# A nanobody against a ribosomal L7/L12 domain protein

The surface this nanobody covers is largely helical, a patch of isoleucine and leucine side chains among arginines, lysines and a few acidic residues. It belongs to the ribosomal protein L7/L12 C-terminal domain-containing protein of Henriciella mobilis.

Target sequence: MDVYFETIAQTPVLITLAAVALVAYWFGKASGGPAPDRAQEQADIARATRSLTANQKMQIDAAIDARRKIEAIRIMRGATGLGLKQSKEAVDARIRERDLTDKA

Starting nanobody: QVQLQESGGGLVQAGGSLRLSCAASGRTASVPDIAWFRQTPGKEREFVAAISWDDGDTLYADSVKGRLTISRGNAKNTVSLQMNVLKPDDTAVYYCAAGDGVDADEYQYWGQGTQVTVSS

Predicted complex (target, then binder):
């Protein structure tokens, strides 16, 4: 399910549930217990992502473009040594970053 | 529309093995991945493993790496989860899901679940 901003001008009451889910996702409440420090977690992910080679970034991006999220996460884990959850968050962040760049 | 049915759950002694199956039917081409999740009472659902229909690529949770193996089953549109060296901590309801990703909310179709109980 695509929750990006393509419907932002069309946020009627029926779309409000998607917006609430996105806000809850950003607060980390979906994880249940106390969340890790988001600033530290983001810094760890950013540090690991900066270590990617150009070829690794290209492979991750190709997998994202092909809608193969499991493959993108697998490549990220292998390249960075991050755990599964952090690698998934790194891939999600890259998808979000590329979407914002494309709209700019 | 994808229908999923799990089988193979049951009671097993610690150190033992168990093989779960997931039979998928309907518009299976509309979802790229089949995954197993598990849940114990009072805890969130935990991603266990996923396999892509197209290329057979797999992904495993760190907690199960080396003990569990996801593969395509013998029959068309089936996926198996081979579970070896089982521990009491593996006790949970195991769900088969069809979707795209590694989080439960990224999976649109779910089976009913099959109980796996590992006795010490």
């Amino acid at each position: 399910m695509d929750v990006y901003f393509e419907t932002i001008a069309q946020t009627p009451v029926l779309i409000t549930l998607a917006a609430v889910a996105l806000v809850a996702y950003w607060f980390g409440k979906a994880s249940g217990g106390p969340a890790p420090d988001r600033a530290q977690e983001q810094a760890d992910i950013a540090r690991a992502t900066r270590s990617l080679t150009a070829n690794q970034k290209m492979q991750i991006d190709a997998a994202i473009d092909a809608r193969r999220k499991i493959e993108a996460i697998r490549i990220m884990r292998g390249a960075t040594g991050l755990g599964l959850k952090q690698s998934k968050e790194a891939v999600d962040a890259r998808i979000r970053e590329r979407d914002l760049t494309d709209k700019a | 529309q994808v229908q999923l049915q799990e089988s193979g759950g049951g009671l097993v002694q610690a150190g033992g093995s168990l093989r779960l199956s997931c039979a998928a039917s309907g518009r299976t081409a509309s979802v790229p991945d089949i995954a197993w999740f598990r849940q114990t009472p009072g805890k969130e659902r935990e991603f266990v493993a996923a396999i892509s229909w197209d290329d057979g690529d797999t992904l495993y949770a760190d907690s199960v790496k080396g003990r569990l193996t996801i593969s395509r089953g013998n029959a068309k549109n089936t996926v198996s989860l081979q579970m070896n060296v089982l521990k009491p901590d593996d006790t949970a309801v195991y769900y088969c899901a069809a979707g795209d990703g590694v989080d439960a909310d990224e999976y649109q179709y779910w089976g009913q679940g099959t109980q796996v109980t590992v006795s010490s």

Residues are numbered sequentially along each chain, not by an antibody scheme. All structures and binding outcomes here are computed predictions, not measurements.

## CDR2 and the helix beneath it

Problem: Binder Asp55 lies in CDR2. What does D55N do to the starting design?

Solution: The variant is predicted to bind better and becomes the running best. Asp55 forms a salt bridge with target Arg68 but sits near the negative charge of target Glu71. Neutral asparagine gives up the bridge and hydrogen-bonds to Glu71, so relief from repulsion probably outweighs the loss.

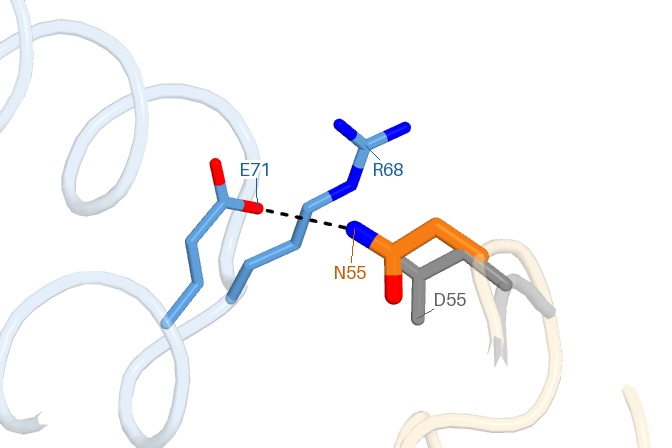
D55N beside target Arg68 and Glu71, with the old side chain gray, the new one orange and target residues blue. Throughout, dashed lines are the polar contacts of just the one model drawn; the text follows the consensus of the predictions, so the two can differ.

Problem: Further along CDR2, how does L59Q fare?

Solution: It ranks lower than the running best. Leucine rests against target Ile70, Ile73, Arg74 and Leu84. Glutamine gains a hydrogen bond to target Arg77 but loses Ile73, and its polar amide probably suits this oily patch less well.

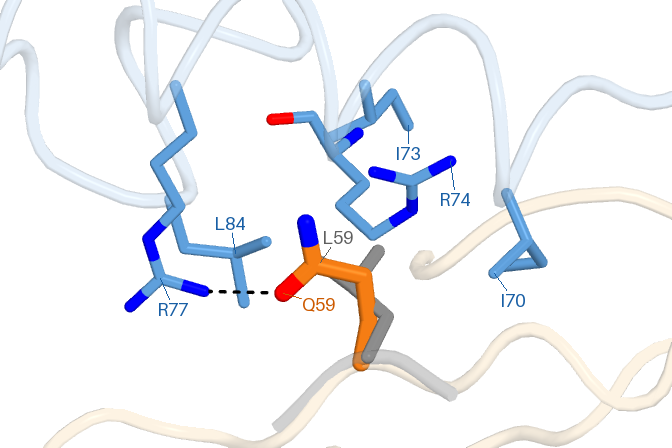
L59Q among target Ile70, Ile73, Arg74, Arg77 and Leu84.

Problem: What about a positive charge there, L59K?

Solution: It comes out far behind in the prediction, so Leu59 stays. The variant cannot be placed reliably, leaving its contacts unknown. A charge among hydrophobic groups and near target Arg74 is a plausible cause.

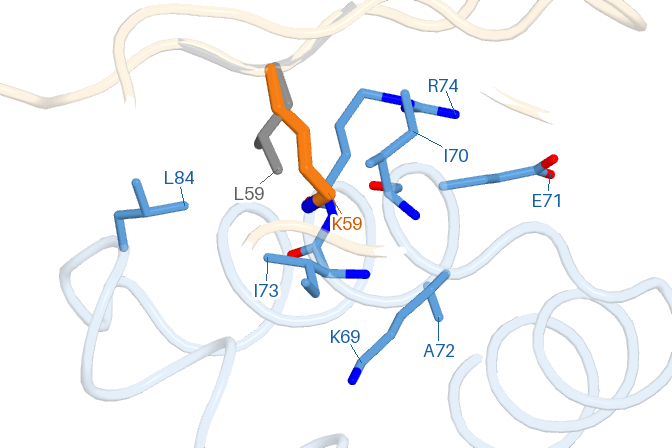
L59K laid onto the earlier design's pose, with target residues including Ile70, Ile73, Arg74 and Leu84.

Problem: What happens when D57I makes an acidic CDR2 position hydrophobic?

Solution: The calculation favors it, and the change is kept. Asp57 pairs with target Arg74 but also presses against the like-charged Glu71. Isoleucine loses the salt bridge and keeps the Glu71 contact without the repulsion, while binder Thr58 gains hydrogen bonds to Arg74. Removing an acid near Glu71 again appears to pay.

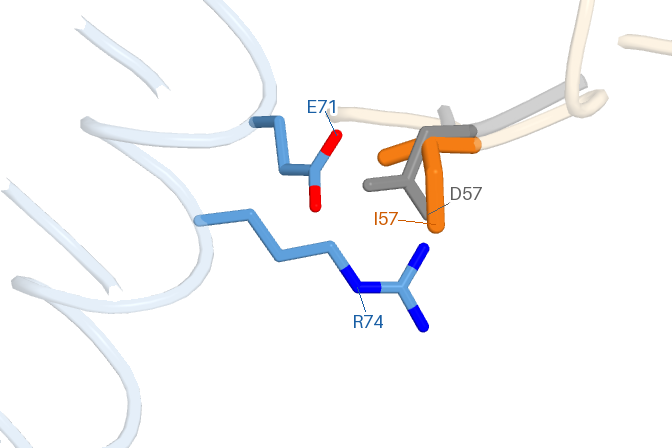
D57I beside target Glu71 and Arg74.

Problem: Does trimming a CDR2 side chain with I51V matter?

Solution: The variant ranks about level with the running best and is not kept. Either residue only grazes target Ile70, so there seems little to gain or lose.

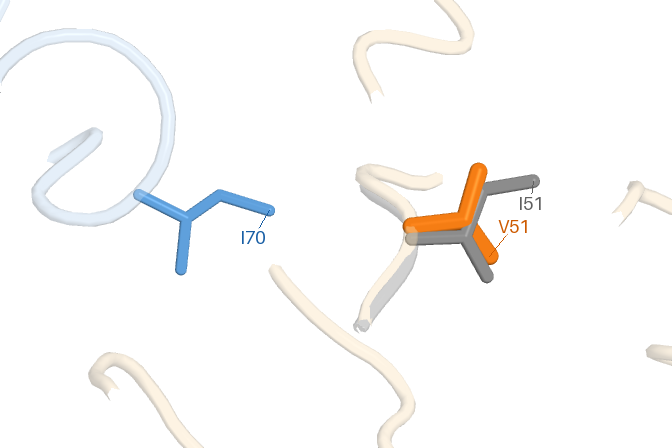
I51V near target Ile70.

## Loop contacts with lysine and arginine

Problem: In CDR3, what follows from D103P?

Solution: The variant is predicted to bind far worse. Proline still touches target Lys88 but cannot replace the salt bridge that aspartate makes with it. The lost charge pair is a likely cause, though proline may also strain the loop.

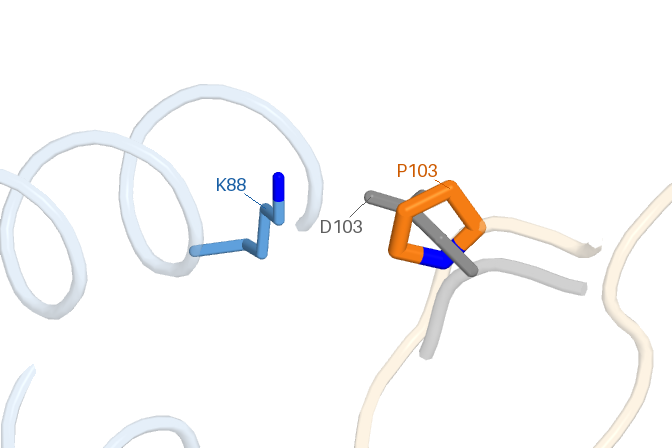
D103P beside target Lys88.

Problem: Back in CDR2, how does T58Q compare?

Solution: The prediction is essentially unchanged, and threonine stays. Glutamine loses the side-chain hydrogen bond to target Arg74, while the one from the binder's backbone persists.

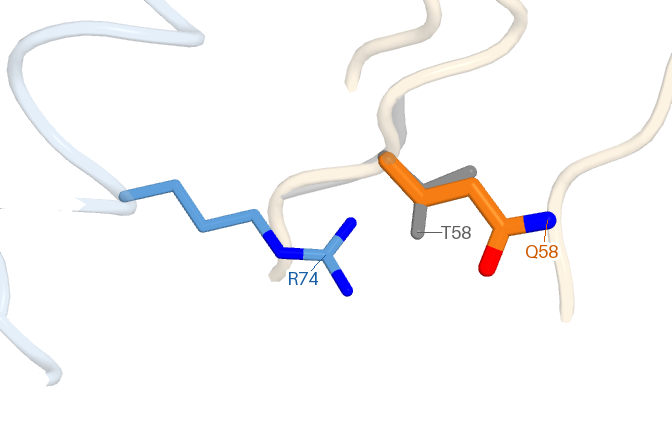
T58Q beside target Arg74, with the old binder laid onto the new pose.

Problem: And an acid at that position, T58E?

Solution: It ranks about the same and is set aside. Glutamate forms no salt bridge with target Arg74, keeping only the backbone bond. The side chain at position 58 seems to matter little.

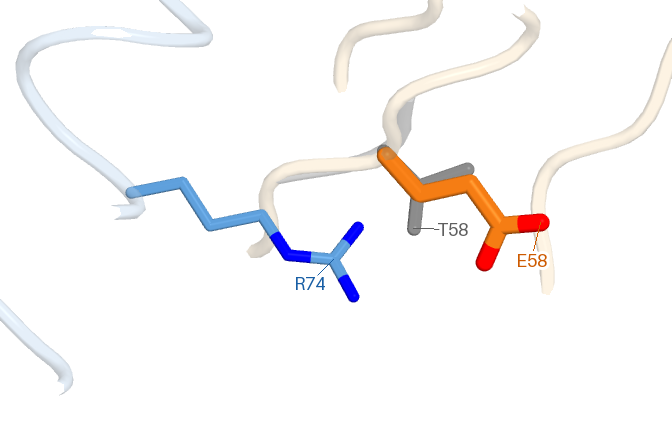
T58E beside target Arg74.

## CDR1 and its CDR2 neighbors

Problem: What do the paired CDR1 changes P32L/D33S do?

Solution: The variant outperforms the running best in silico and replaces it. Leu32 settles against target Arg67, which proline only brushes, while Ser33 gives up most of aspartate's contact with target Ile70. Binder Asn55 also comes to rest on target Arg68. This variant alone cannot divide the credit between the changes.

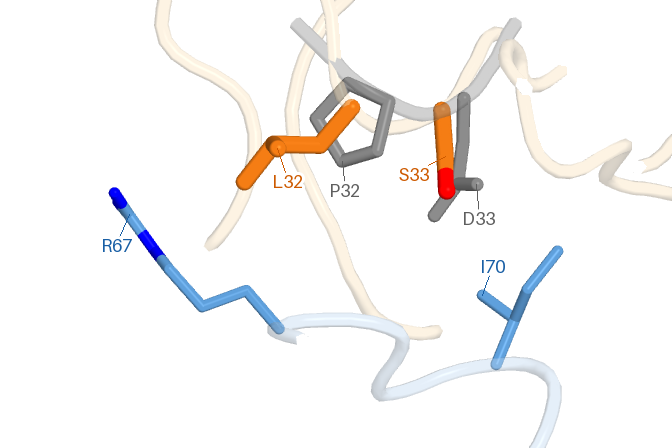
P32L/D33S beside target Arg67 and Ile70.

Problem: How does an aromatic ring fare in CDR2, with L59Y?

Solution: It is strongly disfavored by the calculation. No dependable binding arrangement emerges, so one can only infer that tyrosine is too bulky for leucine's seat among target Ile70, Ile73 and Leu84.

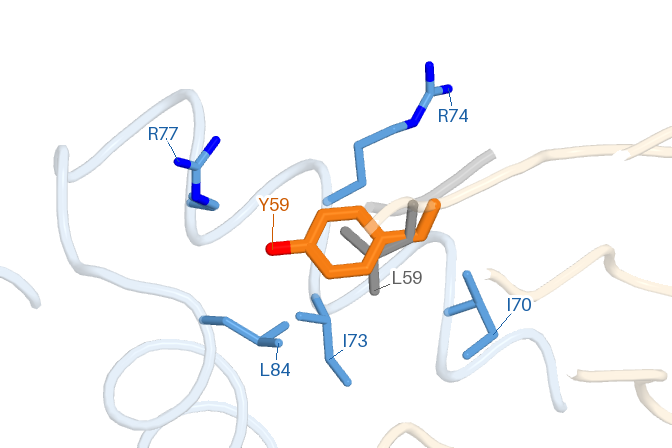
L59Y with target Ile70, Ile73, Arg74, Arg77 and Leu84.

Problem: What comes of adding a hydroxyl to CDR1 with A29S?

Solution: The variant roughly ties in the prediction and is not adopted. Neither residue has a lasting contact with the target. Elsewhere, a salt bridge between binder Glu106 and target Lys88 disappears at no evident cost.

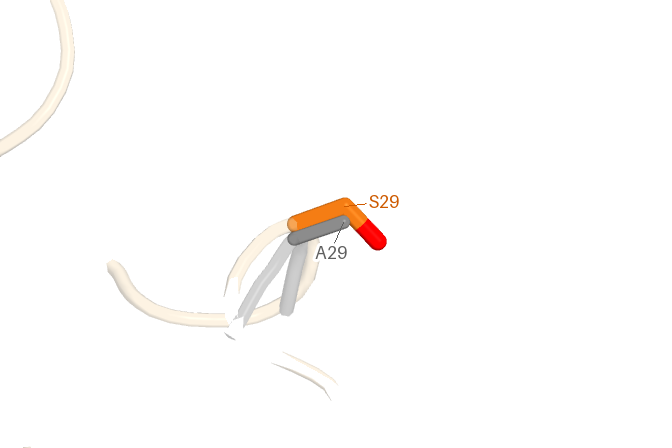
A29S, with no target residue close enough to be drawn.

Problem: What does N55Y do in CDR2?

Solution: It underperforms in silico. Tyrosine still lies against target Arg68 but lacks asparagine's hydrogen bond to Glu71, and binder Thr58 loses its side-chain bond to target Arg74. Packing alone appears not to replace the amide's polar contact.

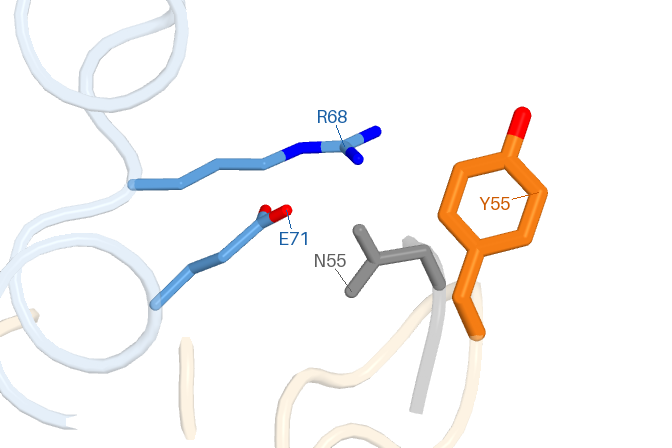
N55Y beside target Arg68 and Glu71.

Problem: How does CDR2 respond to tryptophan, in L59W?

Solution: The variant ranks far lower. Its placement is too uncertain to compare with leucine's packing. Since tryptophan is largely hydrophobic, the result suggests that size and shape matter here as well as oiliness.

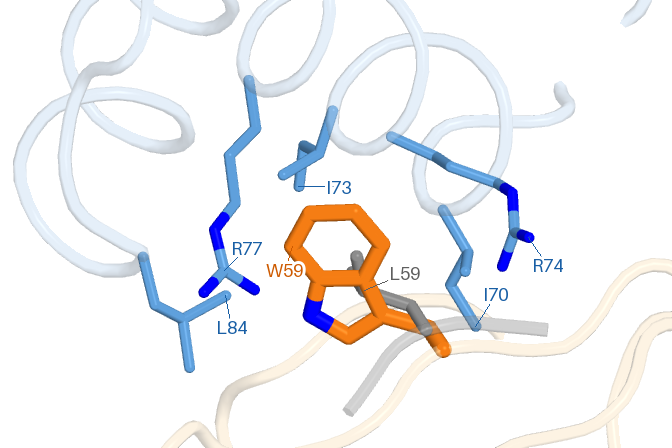
L59W with target Ile70, Ile73, Arg74, Arg77 and Leu84.

Problem: What if N55D restores the starting residue in the running best?

Solution: The variant is predicted to bind far worse, so Asn55 remains. The salt bridge to target Arg68 returns, along with the like charge near Glu71. Binder Thr58 loses its hydrogen bonds to target Arg74, and binder Glu106 its bridge to target Lys88. The repulsion may disturb more than its own neighborhood.

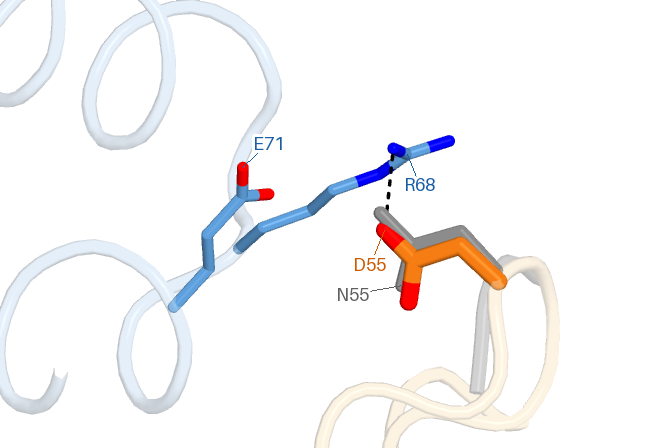
N55D beside target Arg68 and Glu71.

## Across the three loops

Problem: What does lengthening acids in CDR2 and CDR3, D54E/D100E, do?

Solution: The variant comes out about even in the prediction, and neither change is kept. Glu54 loses aspartate's salt bridge to target Arg68. Asp100 touches target Lys69 and bonds to its backbone, whereas Glu100 also reaches Arg68 and Ile70 and bonds to the Ile70 backbone. Meanwhile, binder Asn55 leaves Arg68, and binder Glu106 parts from target Lys88 and Asp92. Gains and losses may cancel.

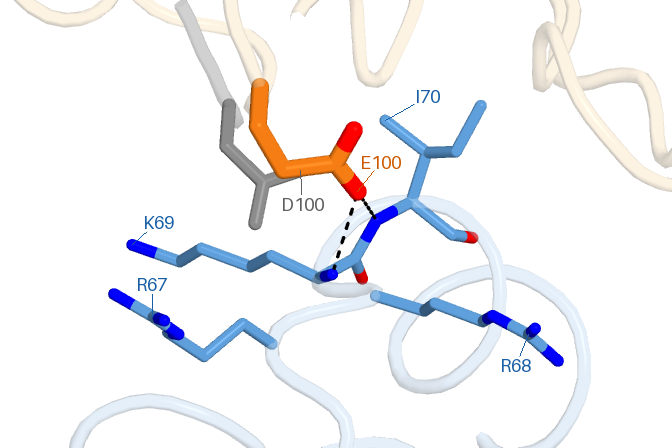
D100E beside target Arg67, Arg68, Lys69 and Ile70.

Problem: In the same loops, how does I57F/E106T fare?

Solution: It falls far behind in the prediction. Phe57 keeps the contact with target Glu71 and adds Arg74. Thr106 escapes the like charge of target Asp92 but forfeits glutamate's salt bridges to Lys69 and Lys88. That loss is a plausible cause, though the bulky ring cannot be ruled out.

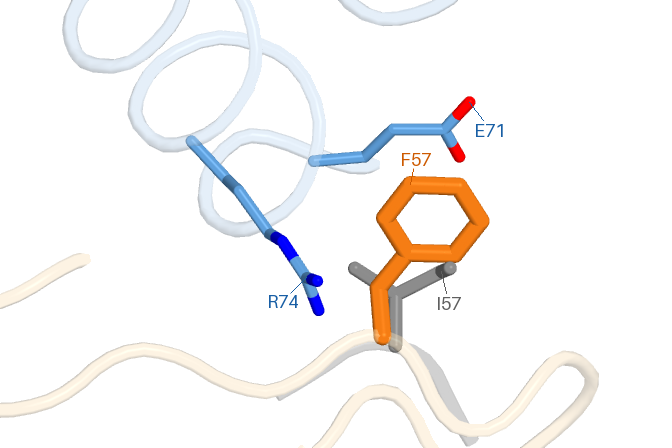
I57F beside target Glu71 and Arg74.

Problem: What happens in CDR1 with S33D, leaving Leu32 in place?

Solution: The variant ranks lower, so serine stays. Aspartate regains its contact with target Ile70, where a charge against a hydrophobic side chain is probably costly. This isolates a predicted benefit from Ser33, while the contribution of Leu32 remains unsettled.

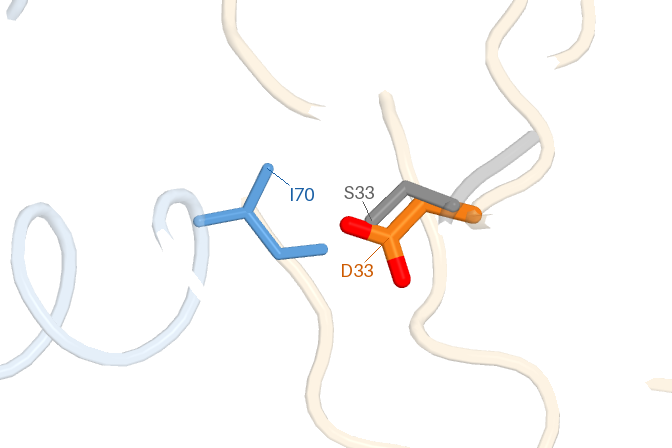
S33D beside target Ile70.

## The whole interface

The overall best design carries P32L/D33S/D55N/D57I. It is predicted to bind far better than the start, with moderate confidence in the modelled interface.

Final nanobody: QVQLQESGGGLVQAGGSLRLSCAASGRTASVLSIAWFRQTPGKEREFVAAISWDNGITLYADSVKGRLTISRGNAKNTVSLQMNVLKPDDTAVYYCAAGDGVDADEYQYWGQGTQVTVSS

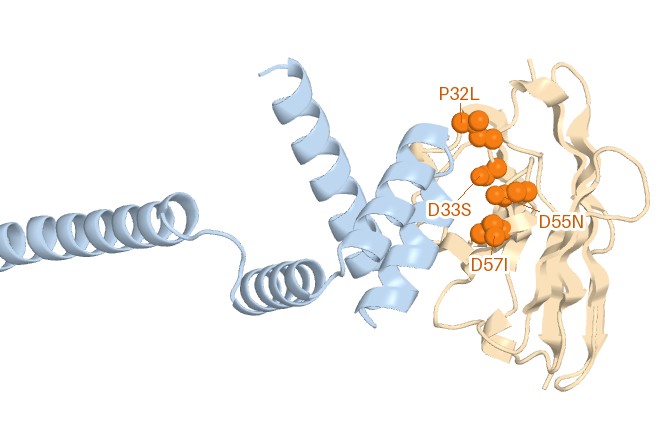
The final complex, with the target pale blue, the binder pale orange and side chains that differ from the start as orange spheres.

The predictions favor leucine at binder position 59, against target Ile70, Ile73, Arg74 and Leu84. Binder Phe47, Ala50, Ser52 and Val102 add packing around it, and Asp62 pairs with target Arg77, though none of these is varied.

Near target Glu71, they favor neutral side chains: a hydrogen-bonding asparagine at 55 and an isoleucine at 57. Position 58 bonds through its backbone and tolerates other polar residues. In CDR1, they favor a small, neutral serine at 33, alongside Leu32. Acids appear to belong where they meet the target's lysines, at 103 and, less certainly, 106.

The changes to avoid, by these predictions, are polar, charged or aromatic replacements for Leu59, tyrosine at 55, proline at 103, and aspartate at 33, 55 or 57. Even on this positively charged surface, a salt bridge seems a poor bargain when it puts an acid beside target Glu71.